Researcher: The target is an archaeal tyrosine specific protein phosphatases domain-containing protein.

Target sequence: MVSKILDHLYLGDAVDAMKFEGEIICVMQEIPKFEKEKAYWIPIIRTKGKNPIDWDRLIGEQEVDVTALPHQLDLVADLIDKNIKQNKDVLVHCMASIERSPLTIVYYLHKRKNMGYNEAYSYVKKIHPTASNRLNWLNLSYDEVTS

Starting binder sequence: QERRMRYYRNSSPRGKELFEKFEKALERAKELFLELKENGGDDEEREEELQRLKDTLDEMFEELEEEMEKQ

Backbone model:
């Protein structure tokens, strides 16, 4: 089930994307075949090594070298703003809505809604309990995170 | 009053069956993930179950995508 983050702004997984009636932003490295002609495809991470959705690393997480892509995150943020201005519902999704799409929303809230990164994560986590903290993918300084 | 699910409405009976199975499996995986995070992750049986479910989800998603492409 989708999580409503703000008016018109939703967070969800691949199942939610299949049901969603509004605009869809897919932040996965591989766009689902059923989205190729109808969704915005803006992958937001780069990896060295295994697939970044490898859940067998939940406890030993951080061993996969994952880097978030600020340019791609900015593109998603612009697109979210565009849709909200047009009163269009928009969904930001990945496969399981645990890592990539929550980080995308946290980034958006920080950059466009004047929230600290930790504040934005806590806001998202309260609405969407499966959200994991992946701020480390942004390579932020301590001061940037604690602002 | 007509509401359209973007992809679900156009699915075959098999496509709808695969979609519903995938939906249930994904929800179970997310519940296991949340339980492991809330319990400190010291549960090898749940970690192994989550890994097996993750592998099953990948196969189910591929099958679902193939079925939806026929439509």
């Amino acid at each position: 089930m989708v999580s409503k983050i703000l008016d018109h702004l939703y967070l969800g997984d691949a199942v939610d994307a299949m049901k969603f009636e509004g605009e869809i932003i897919c932040v996965m490295q591989e766009i689902p075949k059923f989205e190729k002609e109808k969704a915005y495809w803006i992958p937001i991470i780069r990896t060295k090594g295994k697939n970044p959705i490898d859940w067998d690393r939940l406890i030993g997480e951080q061993e996969v070298d994952v880097t978030a892509l600020p340019h791609q995150l900015d593109l998603v943020a612009d697109l979210i703003d565009k849709n909200i201005k047009q009163n269009k519902d928009v969904l930001v999704h990945c496969m399981a809505s645990i890592e990539r799409s929550p980080l995308t929303i946290v980034y958006y809230l920080h950059k466009r809604k004047n929230m600290g990164y930790n504040e934005a994560y806590s806001y998202v986590k309260k609405i969407h309990p499966t959200a994991s903290n992946r701020l480390n993918w942004l390579n932020l300084s301590y001061d940037e995170v604690t602002s | 009053q007509e509401r359209r699910m973007r992809y679900y409405r156009n699915s075959s009976p098999r496509g709808k069956e695969l979609f519903e199975k995938f939906e249930k499996a994904l929800e179970r995986a997310k519940e296991l993930f949340l339980e492991l995070k809330e319990n400190g992750g010291d549960d090898e049986e749940r970690e192994e179950e989550l890994q097996r479910l993750k592998d099953t989800l990948d196969e189910m998603f591929e099958e679902l995508e193939e079925e939806m492409e026929k439509q």

All structures and binding effects discussed here are computed predictions rather than laboratory measurements.

The first design gives the binder tryptophan in place of Phe19, tyrosine in place of Leu26 and alanine in place of Leu57. How does it fare?

Modeller: The combination is predicted to be deleterious. In the parent sequence, Phe19 rests against target Val15, Met18 and Lys19, Leu26 against target Asp13, Val15 and Ala96, and Leu57 against target Trp55. The variant cannot be placed reliably, and no single mutation can be blamed.

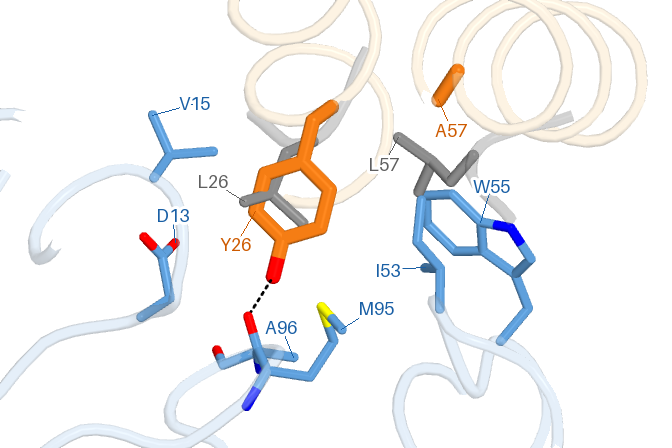
Tyrosine in place of Leu26 and alanine in place of Leu57 near target Asp13, Val15 and Trp55, with old side chains gray, new ones orange and target residues blue. Each close-up shows one of several predicted models, with close polar atoms joined by dashes; the description keeps to bonds found in a majority of the models.

Researcher: What about isoleucine in place of Lys30, with leucine in place of both Glu47 and Lys54?

Modeller: Predicted affinity is lower. The binder's Lys30 and Lys54 form salt bridges with target Asp13 and Asp54 respectively, while its Glu47 touches target Ile59. Hydrocarbon side chains cannot pair with charges, which may explain the loss, though the new arrangement is uncertain.

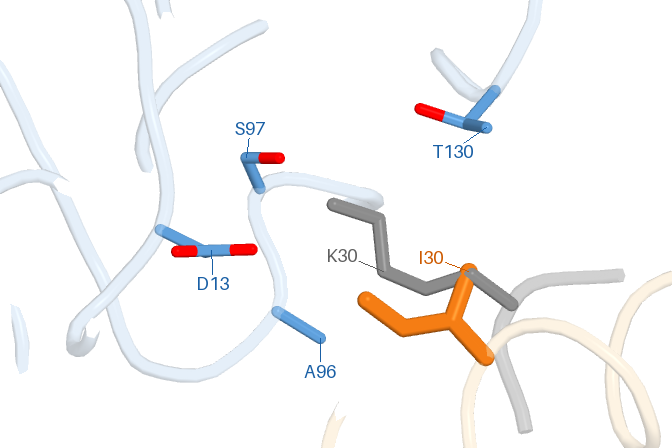
Isoleucine in place of Lys30, near target Asp13 and Thr130.

Researcher: And alanine in place of Leu34, with phenylalanine in place of Leu64?

Modeller: That pair is computed to be unfavorable. Binder Leu34 only grazes target Pro129, while Leu64 lies against target Met18. A rigid ring might crowd that methionine, but there is no dependable structure to show it.

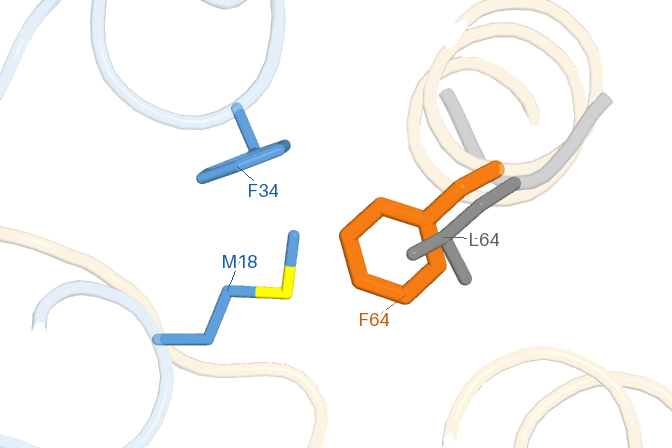
Phenylalanine in place of Leu64, overlaid on the parent pose near target Met18 and Phe34.

Researcher: Next is tyrosine in place of Phe19, phenylalanine in place of Leu36 and arginine in place of Glu47.

Modeller: This is expected to be a weaker binder. It adds a hydroxyl to the ring beside target Val15 and Met18 and reverses a charge beside target Ile59; binder Leu36 has no lasting contact to lose. With the variant's position unresolved, the cause stays open.

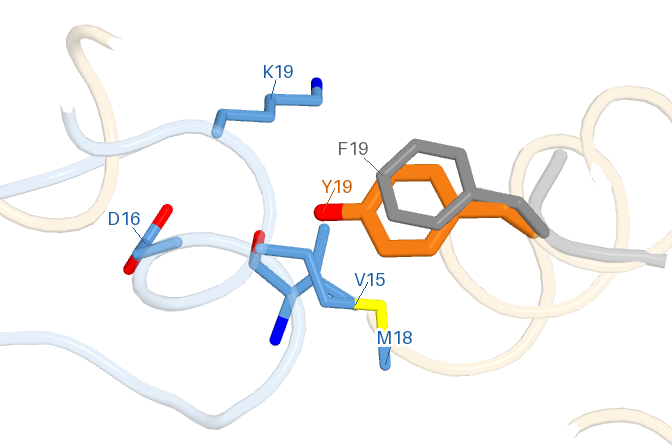
Tyrosine in place of Phe19, overlaid on the parent pose near target Val15, Met18 and Lys19.

Researcher: What does lysine in place of Leu26 do alone?

Modeller: The modelled interface deteriorates, and no clear binding mode emerges. Although target Asp13 offers an opposite charge, the leucine also covers target Val15 and Ala96, where burying a lysine is probably costly.

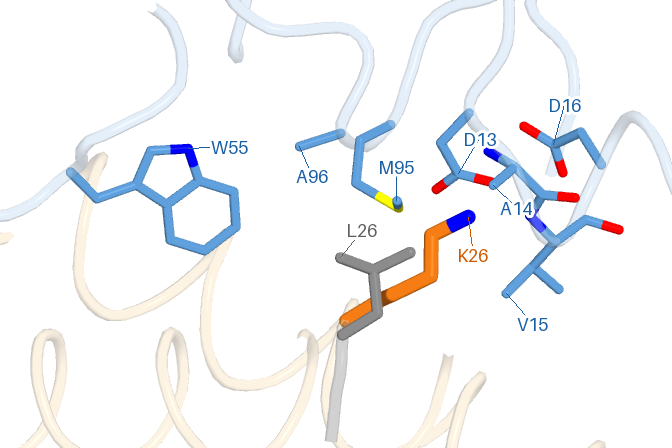
Lysine in place of Leu26, overlaid on the parent pose near target Asp13, Val15 and Ala96.

Researcher: And arginine in place of Lys30?

Modeller: It is predicted to be deleterious. The lysine pairs with target Asp13 and leans on target Thr130. Arginine keeps the charge yet yields no trustworthy placement, suggesting that its broader tip fits less well.

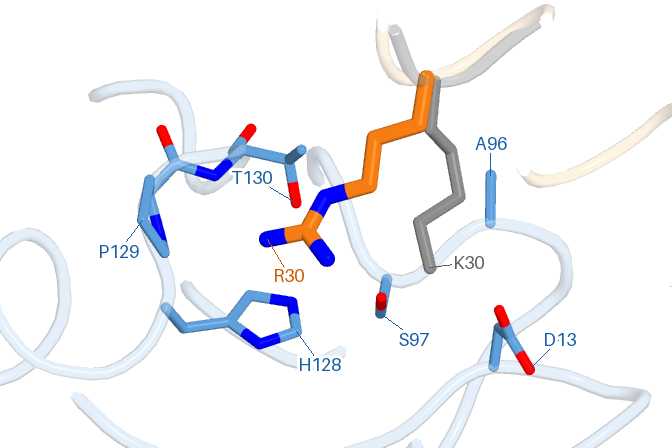
Arginine in place of Lys30, overlaid on the parent pose near target Asp13 and Thr130.

Researcher: How does valine in place of Leu26 compare with the parent sequence?

Modeller: Predicted affinity is lower. Its contacts are uncertain, but the shorter, beta-branched valine may fail to span target Asp13, Val15 and Ala96, and it suits a helix less well. Being hydrophobic seems insufficient here.

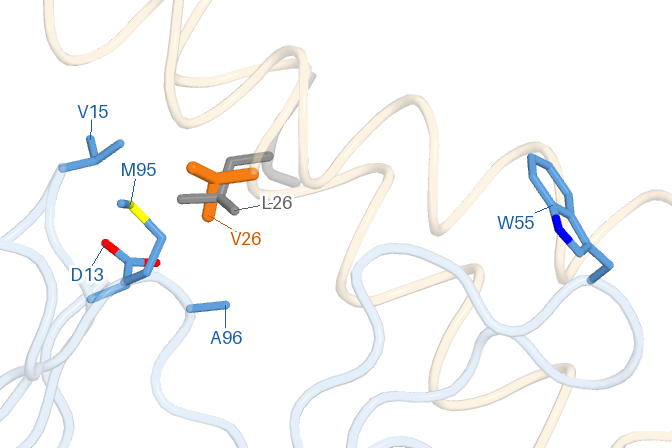
Valine in place of Leu26, near target Asp13, Val15 and Ala96.

Researcher: What about lysine in place of Leu57?

Modeller: The mutation is computed to be unfavorable. It puts a charge where leucine makes a nonpolar contact with target Trp55, a plausible penalty, although the variant has no settled geometry. The starting binder remains the parent sequence.

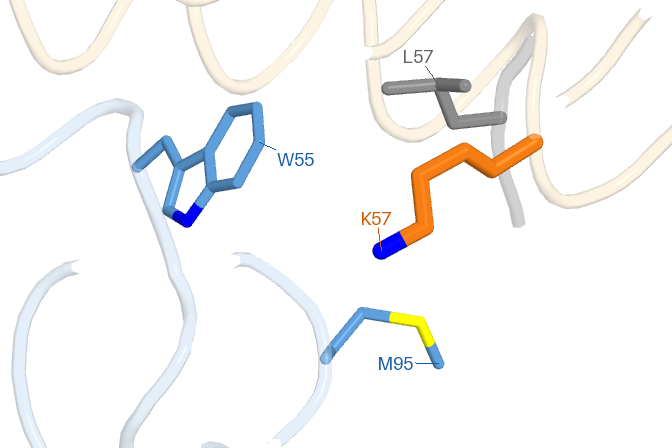
Lysine in place of Leu57, overlaid on the parent pose near target Trp55 and Met95.

Researcher: The next design has methionine in place of Phe33, glutamate in place of Lys37 and aspartate in place of Lys54.

Modeller: The modelled interface improves, and all three mutations enter the parent sequence. Where Lys37 merely brushes target Ser132, Glu37 forms a salt bridge with target Lys125, and binder Phe22 gains target Met95. In exchange, position 33 gives up target Leu58 and Ile98, and position 54 gives up target Trp55 and its bridge to target Asp54; both replacements make only faint contacts. The gains may outweigh those losses, but no mutation is isolated.

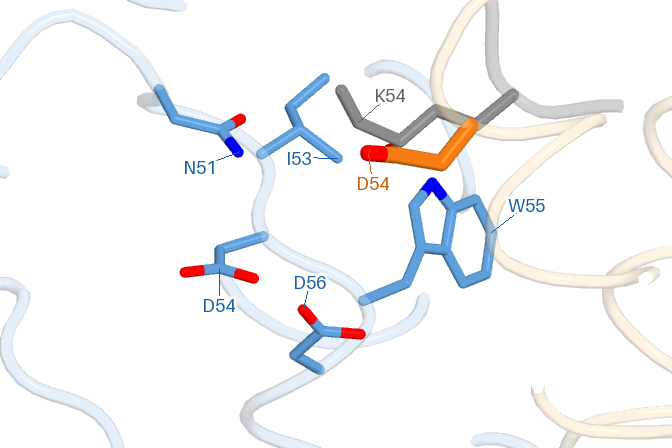
Aspartate in place of binder Lys54, near target Asn51, Ile53, Asp54 and Trp55.

Researcher: What follows from serine in place of Phe22 and alanine in place of Lys30?

Modeller: Predicted affinity is far lower, with no reliable docking arrangement. These small side chains presumably replace neither the ring's packing against target Val15 and Met95 nor the lysine's salt bridge to target Asp13.

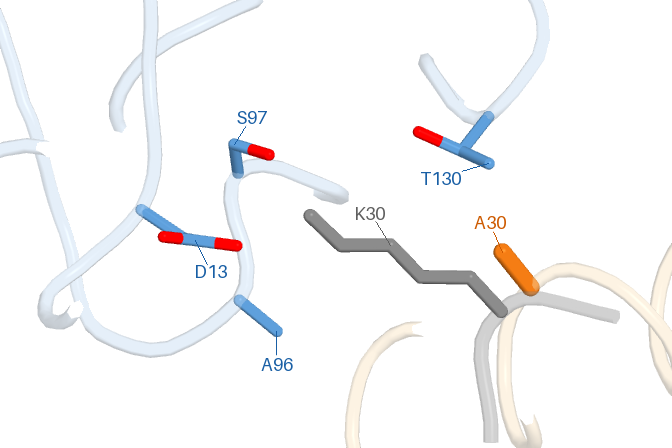
Alanine in place of Lys30, overlaid on the parent pose near target Asp13 and Thr130.

Researcher: And lysine in place of Arg3?

Modeller: It is predicted to be neutral and is not kept. Both side chains are positive and only skim target Lys38, so little changes.

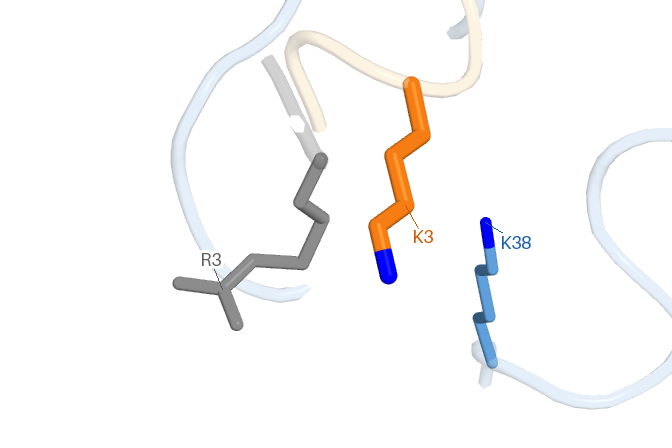
Lysine in place of Arg3, near target Lys38.

Researcher: What about tyrosine in place of both Glu23 and Glu37?

Modeller: This is expected to be a much weaker binder. Glu23 touches target Val15 and pairs with target Lys19, while Glu37 pairs with target Lys125. Losing both charges or adding two bulky rings could be responsible; where the tyrosines sit is unclear.

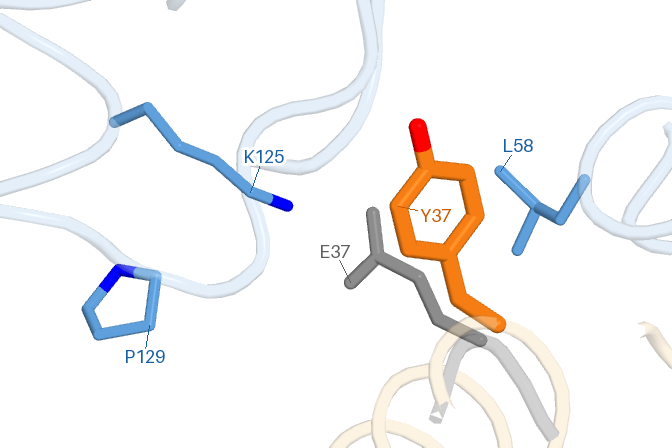
Tyrosine in place of Glu37, overlaid on the parent pose near target Leu58, Lys125 and Pro129.

Researcher: How does isoleucine in place of Phe61 fare?

Modeller: Predicted affinity is about the same, so Phe61 stays. The ring meets target Ala14, Met18, Pro32, Phe34 and Met95, whereas isoleucine reaches only Pro32, and the salt bridge to target Lys125 also disappears. Binder Phe22 picks up target Ala14 and Met18, however, which may compensate.

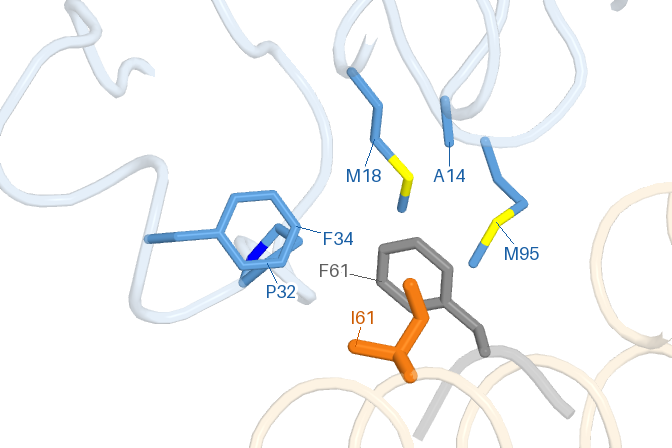
Isoleucine in place of Phe61, near target Met18, Pro32 and Met95.

Researcher: And aspartate in place of Glu66?

Modeller: It is predicted to be beneficial and joins the parent sequence. Glutamate hardly engages target Lys33, while aspartate forms a salt bridge with it. The shorter side chain apparently positions the same charge better.

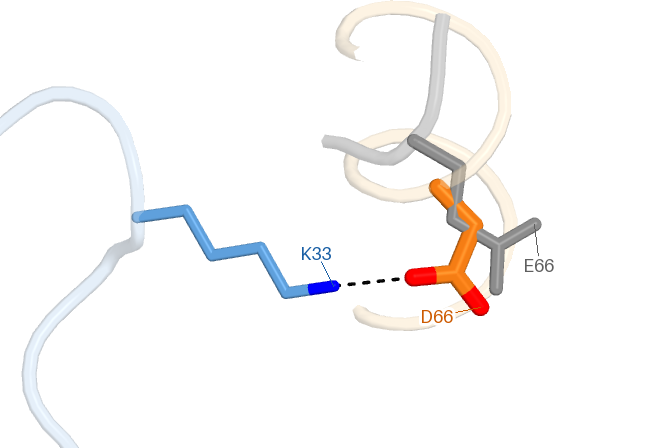
Aspartate in place of Glu66, near target Lys33.

Researcher: What does tryptophan in place of Arg4 do?

Modeller: Predicted affinity is higher, and the mutation is carried forward. Arginine hydrogen-bonds to the backbone of target Phe20 and touches target Ile24 and Phe34. Tryptophan instead settles against target Met18 and Lys19, where its broad ring probably covers nonpolar surface well. Binder Gln1 also gains a backbone hydrogen bond to target Glu21, and Phe22 reaches target Ala14, though Phe61 loses target Met18.

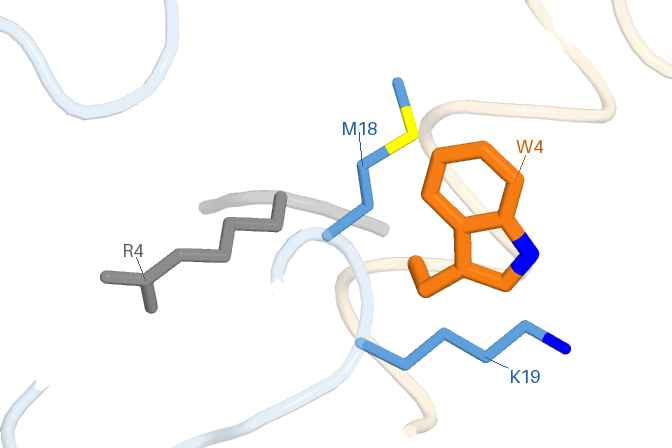
Tryptophan in place of Arg4, near target Met18 and Lys19, with the old binder overlaid on the new pose.

Researcher: What about methionine in place of Leu50 and glycine in place of Asp58?

Modeller: The pair is computed to be favorable, and both are kept. Before and after, position 50 has no persistent contact and position 58 only grazes target Met95. Binder Phe61 regains target Met18, but contacts at the mutated sites do not explain the gain.

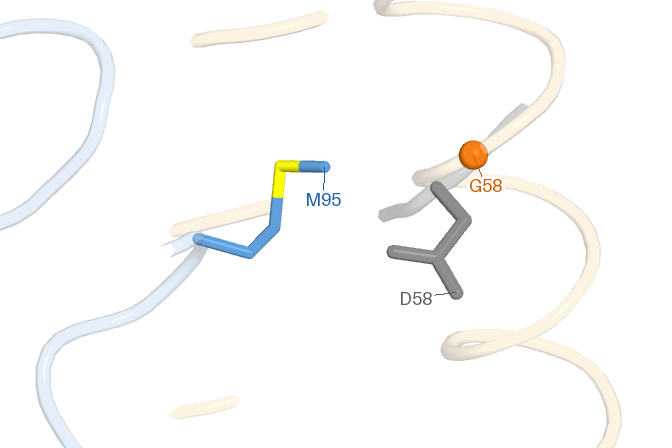
Glycine in place of Asp58, near target Met95.

Researcher: Next is leucine in place of Trp4, with methionine in place of Glu65.

Modeller: The modelled interface deteriorates sharply. Trp4 now covers target Met18, Lys19 and Phe34, of which leucine keeps only Lys19. Methionine still lies along target Pro32 and Lys33 but lacks the glutamate's hydrogen bonds to the backbone of target Lys33 and Phe34. Either loss could matter.

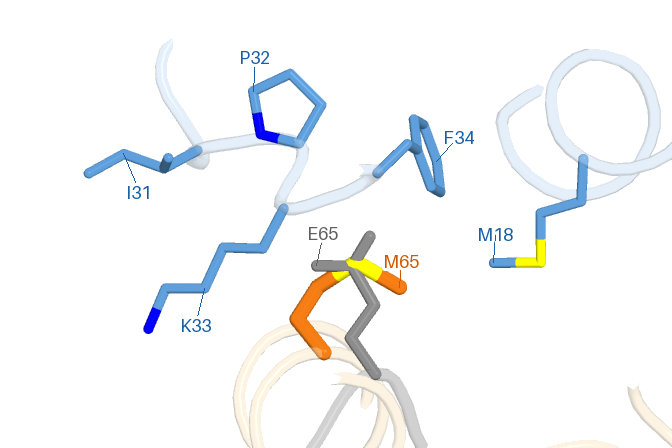
Methionine in place of Glu65, near target Pro32, Lys33 and Phe34.

Researcher: And leucine in place of Trp4, with tyrosine in place of Phe61?

Modeller: This is predicted to be strongly deleterious. Leucine again keeps only target Lys19, while tyrosine preserves most of the ring's contacts, trading target Glu30 for Phe34. Suspicion falls on losing tryptophan, which both designs share, but that mutation never appears alone.

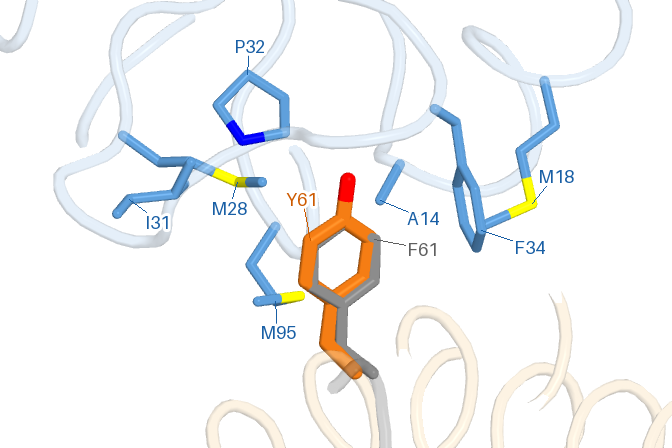
Tyrosine in place of Phe61, near target Met18, Pro32, Phe34 and Met95.

Researcher: What about histidine in place of Glu2, phenylalanine in place of Tyr7 and proline in place of Asp66?

Modeller: The design is computed to be highly unfavorable. Position 2 still only brushes target Glu21, but position 7 loses target Phe34, and position 66 loses its salt bridge to target Lys33. Proline may also distort the third helix, consistent with binder Glu65 losing its hydrogen bond to the backbone of target Phe34.

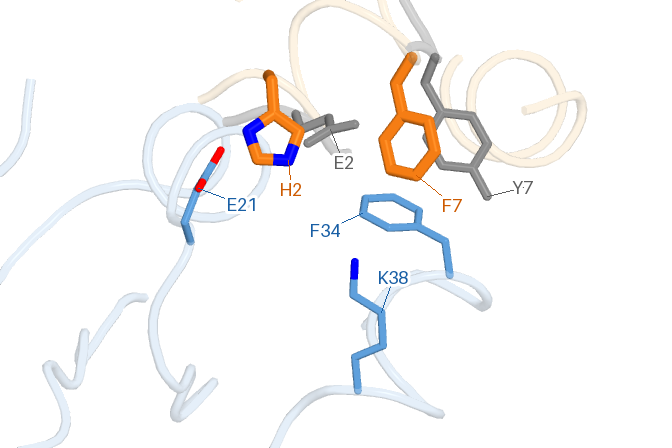
Histidine in place of Glu2 and phenylalanine in place of Tyr7, near target Glu21, Phe34 and Lys38.

Researcher: Which design is best overall?

Modeller: The one carrying Trp4, Met33, Glu37, Met50, Asp54, Gly58 and Asp66, whose predicted affinity is far higher than the starting binder's and whose interface is modelled with confidence.

Its sequence: QERWMRYYRNSSPRGKELFEKFEKALERAKELMLELEENGGDDEEREEEMQRLDDTLGEMFEELEDEMEKQ

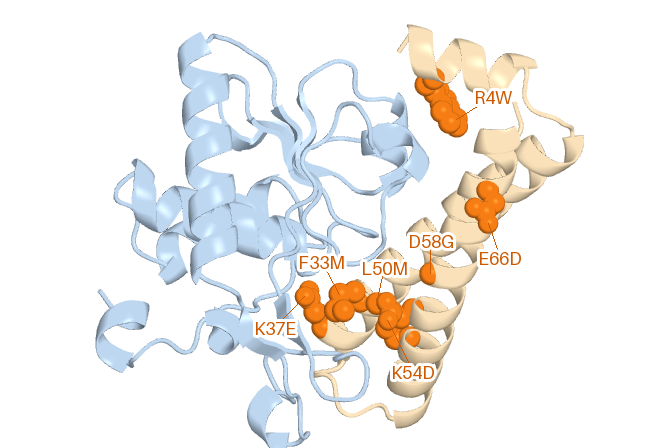
The whole final complex, with the target pale blue, the binder pale orange and side chains that differ from the start as orange spheres.

Researcher: What does this target want from a binder?

Modeller: The predictions favor nonpolar cover over target Ala14, Val15, Met18, Phe34 and Met95. The binder supplies it through aromatic rings at positions 4, 7, 19 and 22, notably tryptophan at 4, and leucines at 26 and 57. Position 61 accepts phenylalanine or isoleucine.

Around that patch, they favor well-placed charges: lysine at 30 for target Asp13, aspartate at 66 for target Lys33 and, judging only from combined mutations, glutamate at 37 for target Lys125 and at 65 for the backbone of target Lys33 and Phe34.

They argue against lysine at 26 or 57, valine at 26 and arginine at 30. Less directly, they also discourage shrinking the rings at 4 and 22 or putting proline into the helix at 66.